Student: The target is a SWIM-type domain-containing protein from Acidianus: MSKVISIKDTNDGTLIYGLVPAKCIVGYYKVSIKVKRSKLVDSNCSCGSSLCPHAVKLYLFYMAHFKNMKKTEKK

The starting design is a 94-residue minibinder: SDDDEDMTDEDALDMLLIAAQYFLYKKGLIKLKNPEEYTDEEKIKIAKKALKLLKKSMPKHAEEVLKKLNAGNLKKAAKLLIKAVLEFDDADSS

Predicted starting complex, target first:
Amino acid sequence: MSKVISIKDTNDGTLIYGLVPAKCIVGYYKVSIKVKRSKLVDSNCSCGSSLCPHAVKLYLFYMAHFKNMKKTEKK
Amino acid sequence: SDDDEDMTDEDALDMLLIAAQYFLYKKGLIKLKNPEEYTDEEKIKIAKKALKLLKKSMPKHAEEVLKKLNAGNLKKAAKLLIKAVLEFDDADSS
């Protein structure tokens, strides 16, 4: 299960650090992403690649569960 | 400031593309690429390709996304596709 460890809003976007489970090995990939205006603008992963499925997974998880998901039900 | 629900249509299209790419990547059909490598027309074509395939495994989710996309509501279409793709990914693992 993916896990968001920290979210830091800055003037240059929102920095999200998280853990994404590895399907083929035991453990997690350490992933950081930067989101500006809901766009994935930068990423790094302990897998050694910047645009990798683990970074995209964390982005999707963040967007689904943390960015305005709870607030979309305000009506 | 104005970062609550301030997503433009261009931003929503990029979100839609990222979710669509992830789905097609998991199906083994494409490589992940930066959204800036695609034109807006290509982004929409990729999203529709993903939805056509998603409809085979998750027809209710795909129909909801298509409804919002056809109505021009890129923001809701992107959010719905993200949720559907995450659900697909979780189900495929089990």
């Amino acid at each position: 299960m993916s896990k968001v460890i920290s979210i830091k809003d800055t003037n240059d976007g929102t920095l999200i650090y998280g853990l994404v489970p590895a399907k083929c090995i035991v453990g997690y990939y350490k992933v950081s992403i930067k989101v500006k205006r809901s766009k994935l603008v930068d990423s790094n992963c302990s897998c050694g690649s910047s645009l990798c499925p683990h970074a995209v997974k964390l982005y999707l998880f963040y967007m689904a569960h943390f960015k305005n998901m709870k607030k979309t039900e305000k009506k | 400031s104005d970062d609550d629900e301030d997503m433009t249509d261009e931003d929503a299209l990029d979100m839609l593309l990222i979710a669509a790419q992830y789905f097609l990547y998991k199906k083994g059909l494409i490589k992940l690429k930066n959204p800036e490598e695609y034109t807006d027309e290509e982004k929409i074509k990729i999203a529709k390709k993903a939805l056509k395939l998603l409809k085979k495994s998750m027809p209710k989710h795909a129909e909801e996304v298509l409804k919002k996309l056809n109505a021009g509501n890129l923001k809701k279409a992107a959010k719905l596709l993200i949720k559907a793709v995450l659900e697909f990914d979780d189900a495929d693992s089990s």

Where do they meet?

Tutor: The binder's first and fourth helices and a loop cover a largely hydrophobic target patch, including Pro53, Val56, Tyr59, Leu60 and Met63, bordered by basic Arg37, Lys39 and Lys57. However plausible, the structures and binding effects here are computed, not measured.

Student: Would the binder mutations Asp11→Gln, Met15→Tyr and Asp89→Glu together compromise its hold?

Tutor: Yes, severely, by prediction. In the parent, the best design so far, Asp11 rests against target Lys39, Met15 against Ser38 and Met63, and Asp89 pairs with Lys57. The variant has no reliable pose, so blame can't be assigned.

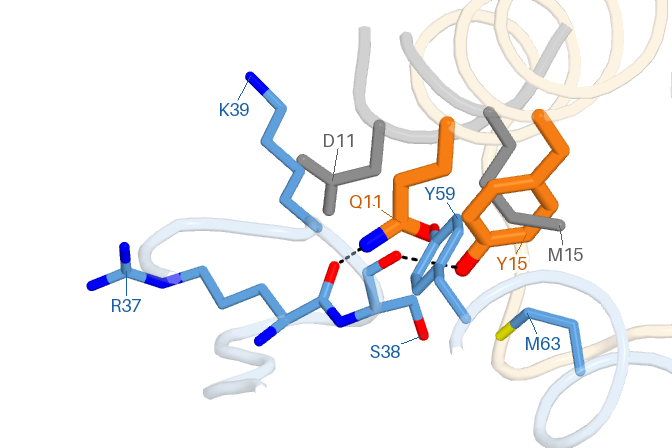
Met15→Tyr and Asp11→Gln near target Arg37, Lys39 and Met63, with old side chains gray, new ones orange and target residues blue. Throughout, dashed lines are the polar contacts of just the one model drawn; the text goes by what most predictions agree on, which may be fewer bonds.

Student: Verdict on Met7→Leu?

Tutor: Predicted neutral. This loop residue only grazes target Ser38, and leucine merely brushes Arg37 too.

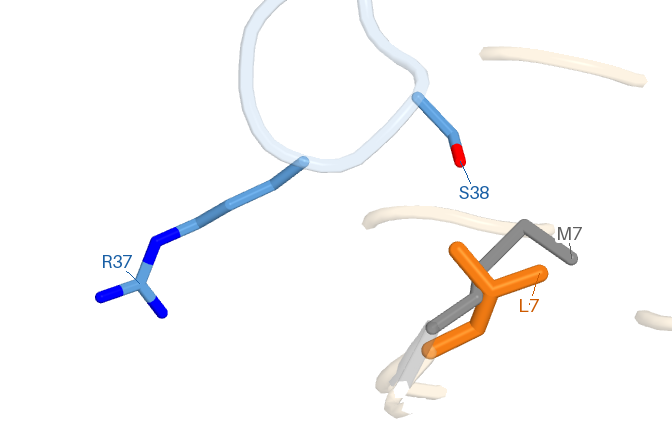
Met7→Leu near target Arg37 and Ser38.

Student: What follows from Asp11→Glu, Ile18→Thr and Glu36→Asp?

Tutor: Improvement, as modelled, making this the parent. The longer Glu11 trades target Lys39 for a salt bridge with Arg37, while loop position 36, previously unengaged, pairs with Lys39. Thr18 keeps isoleucine's contact with target Tyr59. Matching both positive charges may explain the gain, though no mutation is isolated.

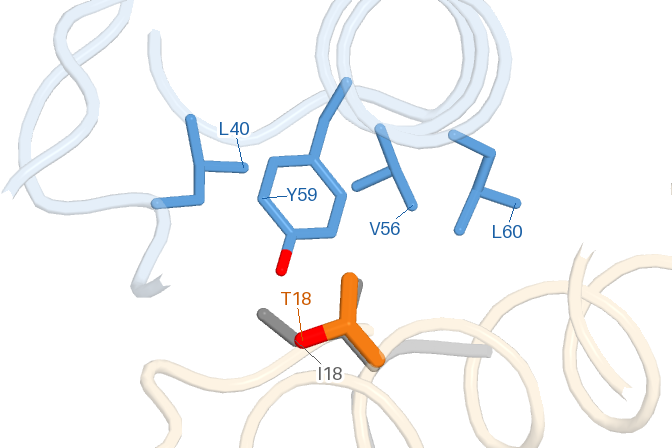
Ile18→Thr beside target Val56, Tyr59 and Leu60.

Student: Would Glu11→Tyr with Ser94→Ala loosen the grip?

Tutor: Yes, probably. Tyr11 still lies against target Arg37, but a hydrogen bond replaces the salt bridge. Ala94 loses a faint terminal contact with target Lys23. The missing charge seems the likelier cause.

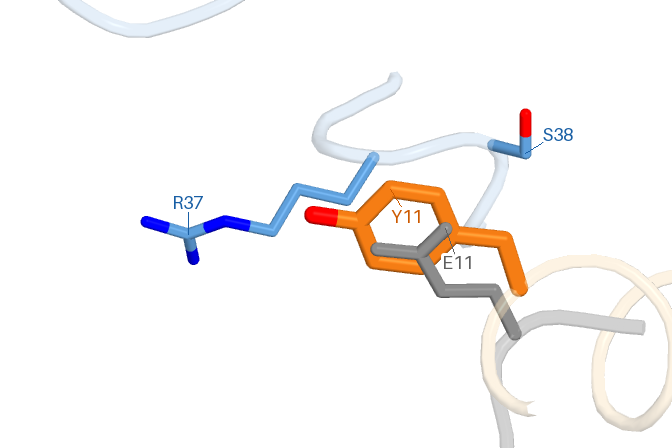
Glu11→Tyr near target Arg37 and Ser38.

Student: Your verdict on Met15→Gln?

Tutor: Detrimental, by prediction. This first-helix position keeps target Met63 but loses Ser38. A polar amide presumably fills that space less well than methionine's flexible, nonpolar chain.

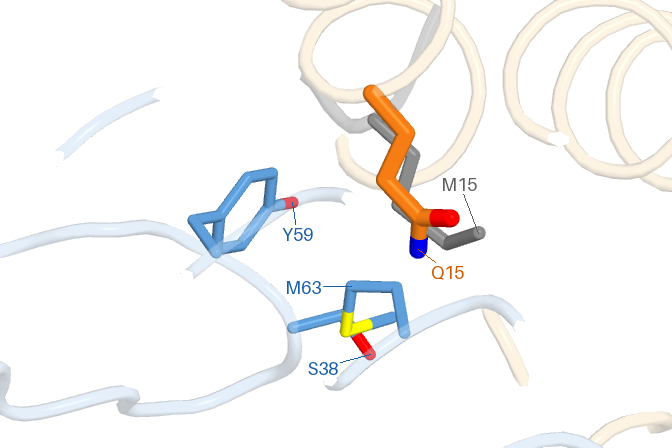
Met15→Gln near target Ser38, Tyr59 and Met63.

Student: What is the binding consequence of Met7→Phe with Lys79→Glu?

Tutor: Essentially none is expected. Phe7 leaves target Ser38 to lie against Met63 and Lys67, and Glu79, previously an unengaged fourth-helix lysine, skims Lys71. Target Lys23 gains a salt bridge with binder Asp92 but also nears the like-charged binder Lys26. Extra contacts needn't bring a benefit.

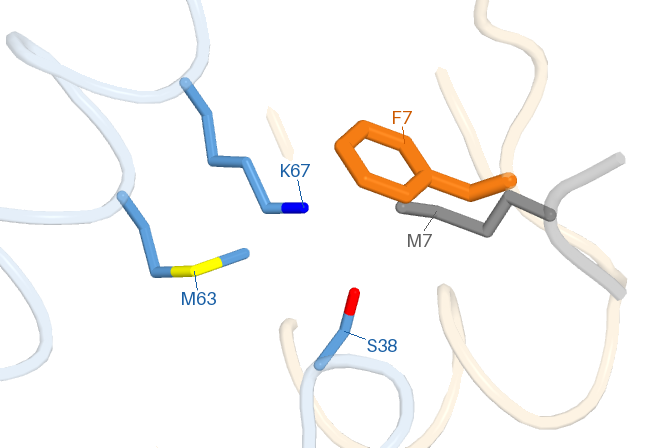
Met7→Phe near target Ser38, Met63 and Lys67.

Student: Would Asp14→Glu with Ile82→Tyr weaken the hold?

Tutor: Yes, probably drastically. The parent's Asp14 pairs with target Lys39, and Ile82, in the fourth helix, sits against Leu60. No trustworthy pose emerges. Tyrosine may be too bulky there, but either mutation could be responsible.

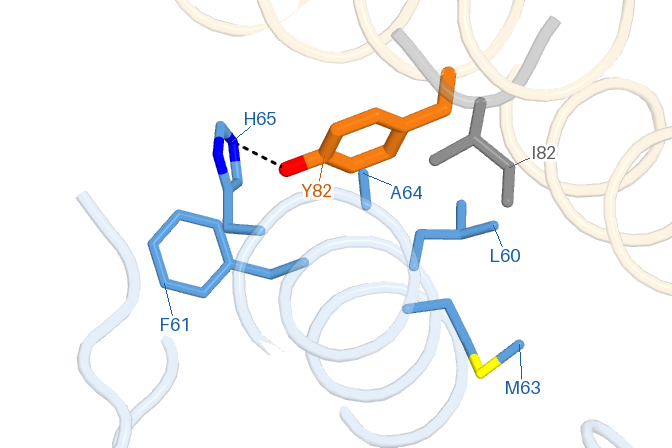
Ile82→Tyr near target Leu60, Phe61 and Ala64.

Student: How do you judge Ala19→Leu?

Tutor: Strongly detrimental in the prediction. Ala19, in the first helix, just reaches target Leu60, and with leucine the model finds no dependable pose. Perhaps the parent's arrangement leaves no room for a larger side chain.

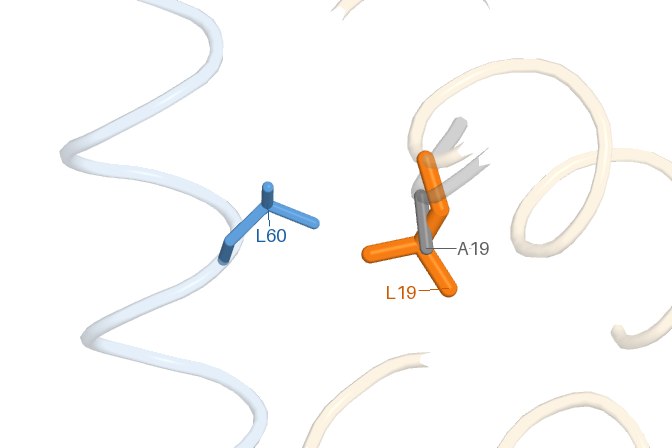
Ala19→Leu beside target Leu60.

Student: Can you sum up Leu32→Gln, Pro35→Gln and Val85→Gln?

Tutor: A steep predicted decline. Loop residue Leu32 nestles against target Leu51, Cys52, Pro53 and Val56, whereas Gln32 holds none of them. Gln35 grazes target Lys39 and Leu40 as proline does, and Gln85 engages Leu60 more than valine. The pose shifts, pulling binder Met15 off Ser38 and binder Tyr22 off Lys57 and Leu60. Losing the hydrophobic anchor at 32 is a plausible cause.

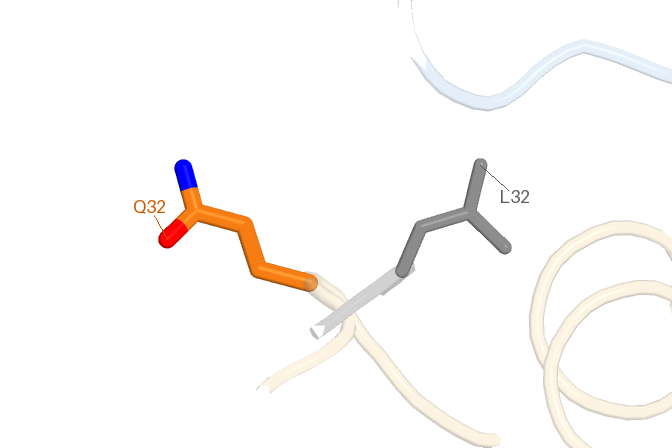
Leu32→Gln, with the old binder laid onto the new pose and no target residue close enough to draw.

Student: Would Asp3→Gln with Leu32→Val compromise binding?

Tutor: Yes, it likely would. Position 3 has no lasting target contact either way, while Val32 retains only target Leu51. Valine is hydrophobic but apparently too short to cover the patch.

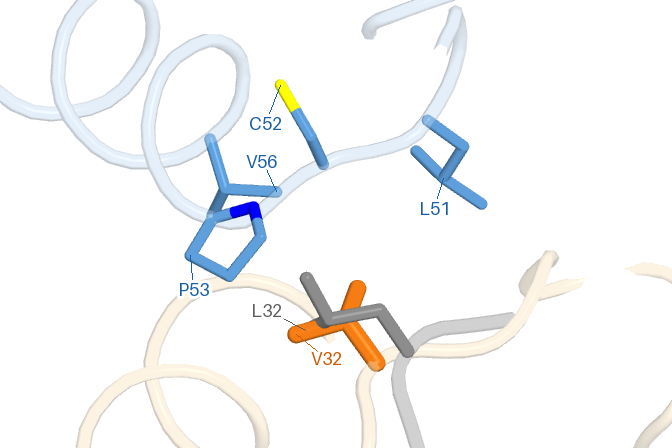
Leu32→Val near target Leu51, Cys52, Pro53 and Val56.

Student: Verdict on Asp14→His, Thr18→Arg and Ala19→Leu?

Tutor: Detrimental, as computed. His14 gives up the salt bridge to target Lys39, which binder Glu10 takes over. His14 and Arg18 both contact target Tyr59 and hydrogen-bond to the Leu40 backbone, and Leu19 now settles against Leu60. But the pose moves: binder Met15 loses Ser38, and binder Tyr22 and Leu32 lose Val56. The new contacts seem not to repay those losses.

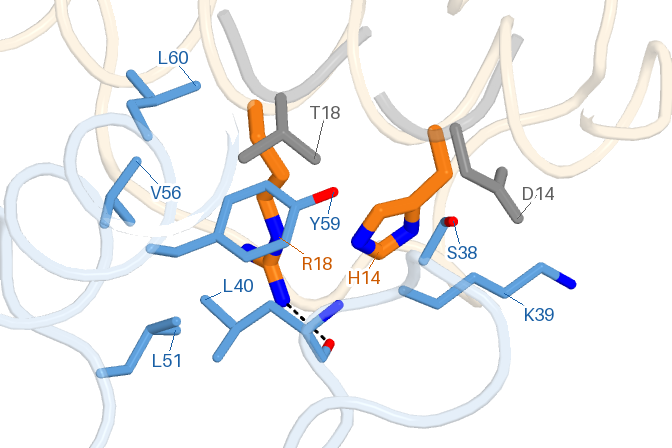
Thr18→Arg and Asp14→His near target Lys39, Leu40, Val56 and Tyr59.

Student: And the consequence of Glu5→Asp?

Tutor: None to speak of, by prediction. Shortening this loop residue removes only a glancing contact with target Lys70.

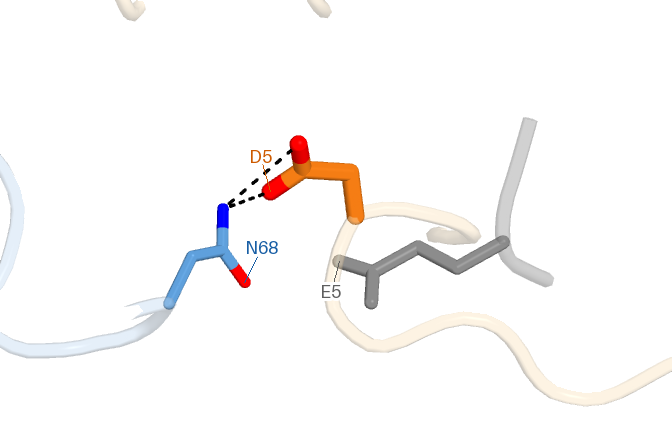
Glu5→Asp near target Asn68, with the old binder laid onto the new pose.

Student: Would Glu11→Asp with Leu32→Pro undermine the hold?

Tutor: Yes, probably badly. The shorter Asp11 loses the salt bridge to target Arg37, only skimming it and Lys39, and Pro32 leaves the hydrophobic patch. In the altered pose, binder Asp36 loses Lys39 and binder Lys26 approaches target Lys23, a like charge. Both mutations may contribute.

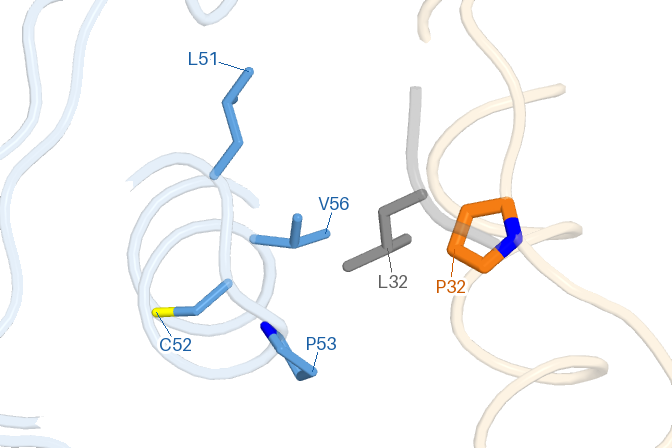
Leu32→Pro near target Leu51, Cys52, Pro53 and Val56.

Student: Verdict on Asp14→Asn?

Tutor: Beneficial, in the model, and it becomes the parent. Asn14 gives up the salt bridge with target Lys39 but lies against Ser38 and Lys39 and hydrogen-bonds to the Arg37 backbone. Binder Glu10 gains a salt bridge with Arg37, and Glu11 meets Ser38. An amide can donate a hydrogen bond where a carboxylate cannot, which may seat this helix better.

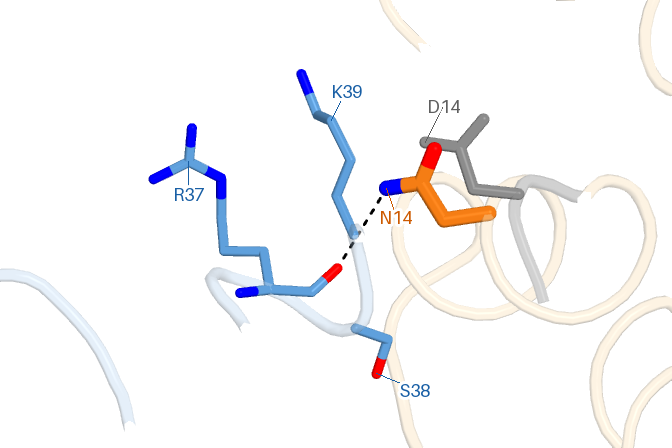
Asp14→Asn beside target Arg37, Ser38 and Lys39.

Student: Briefly, the effect of Asp4→Leu?

Tutor: None expected. Neither side chain at this loop position keeps any contact with the target.

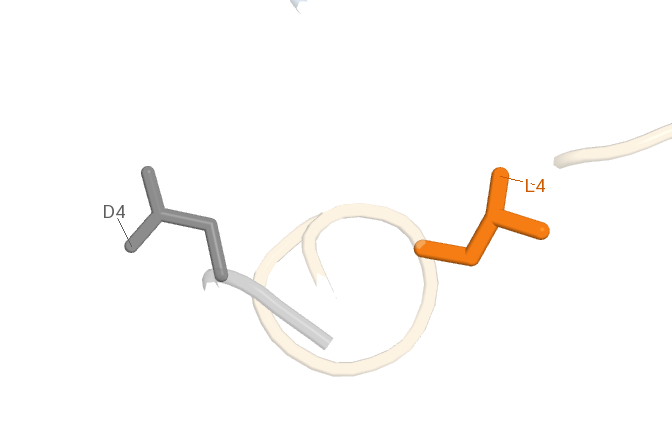
Asp4→Leu, with the old binder laid onto the new pose and no target residue near enough to draw.

Student: Would Asp2→Phe with Phe88→Trp compromise the hold?

Tutor: Unlikely; it would probably tighten, so this is the new parent. Phe2 loses aspartate's salt bridge with target Lys74, and position 88, in the fourth helix, has no stable target contact before or after. The contacts don't explain the gain.

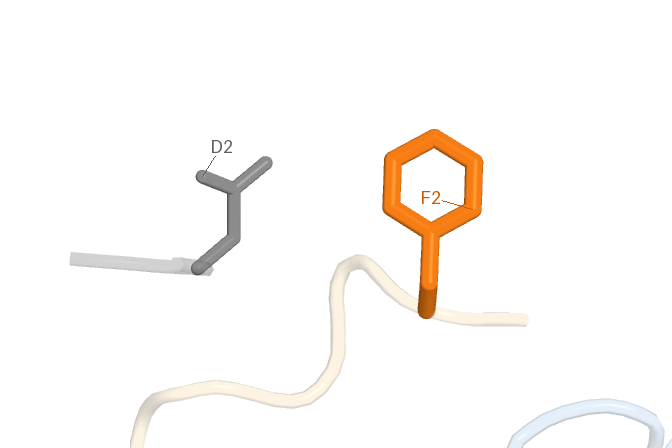
Asp2→Phe, with the old binder laid onto the new pose and no target residue within drawing range.

Student: Verdict on Val65→Ala?

Tutor: Predicted neutral. This third-helix position doesn't engage the target with either side chain.

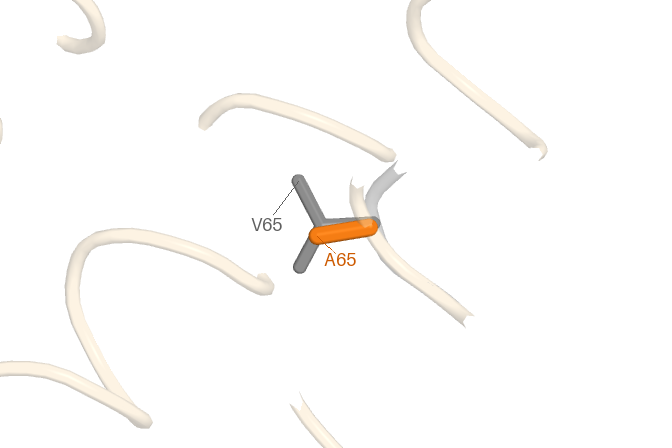
Val65→Ala, with no target residue close enough to draw.

Student: Which design comes out best?

Tutor: The one carrying Asp2→Phe, Asp11→Glu, Asp14→Asn, Ile18→Thr, Glu36→Asp and Phe88→Trp. It is predicted to bind far better than the start, with a confidently modelled interface: SFDDEDMTDEEALNMLLTAAQYFLYKKGLIKLKNPDEYTDEEKIKIAKKALKLLKKSMPKHAEEVLKKLNAGNLKKAAKLLIKAVLEWDDADSS

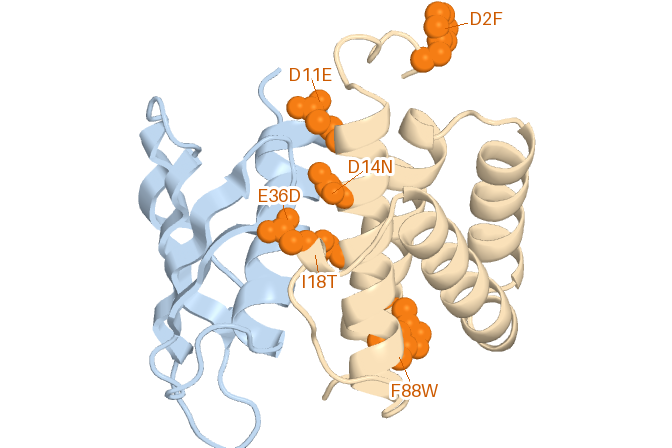
The final complex, target pale blue and binder pale orange, with side chains that differ from the start as orange spheres.

Student: So what does this target want from a binder?

Tutor: The predictions favor a fitted hydrophobic center. Binder Leu32 covers the target patch from Leu51 to Val56, and Met15 spans Ser38 and Met63. Binder Tyr22, Ile82 and Leu86 gather around target Leu60, with Tyr25 on Pro53 and Thr18 on Tyr59, though these roles rest mainly on the modelled structure.

At the rim, they favor binder acids that reach the target's positive charges: Glu10 and Glu11 by Arg37, Asp36 by Lys39, and Asp89 by Lys57. Position 14 does better with a neutral asparagine that bonds to the target's backbone.

They argue against glutamine at 15, leucine at 19, and shorter or polar residues at 32. More tentatively, since those mutations come in combinations, they disfavor replacing Glu11 or enlarging Ile82.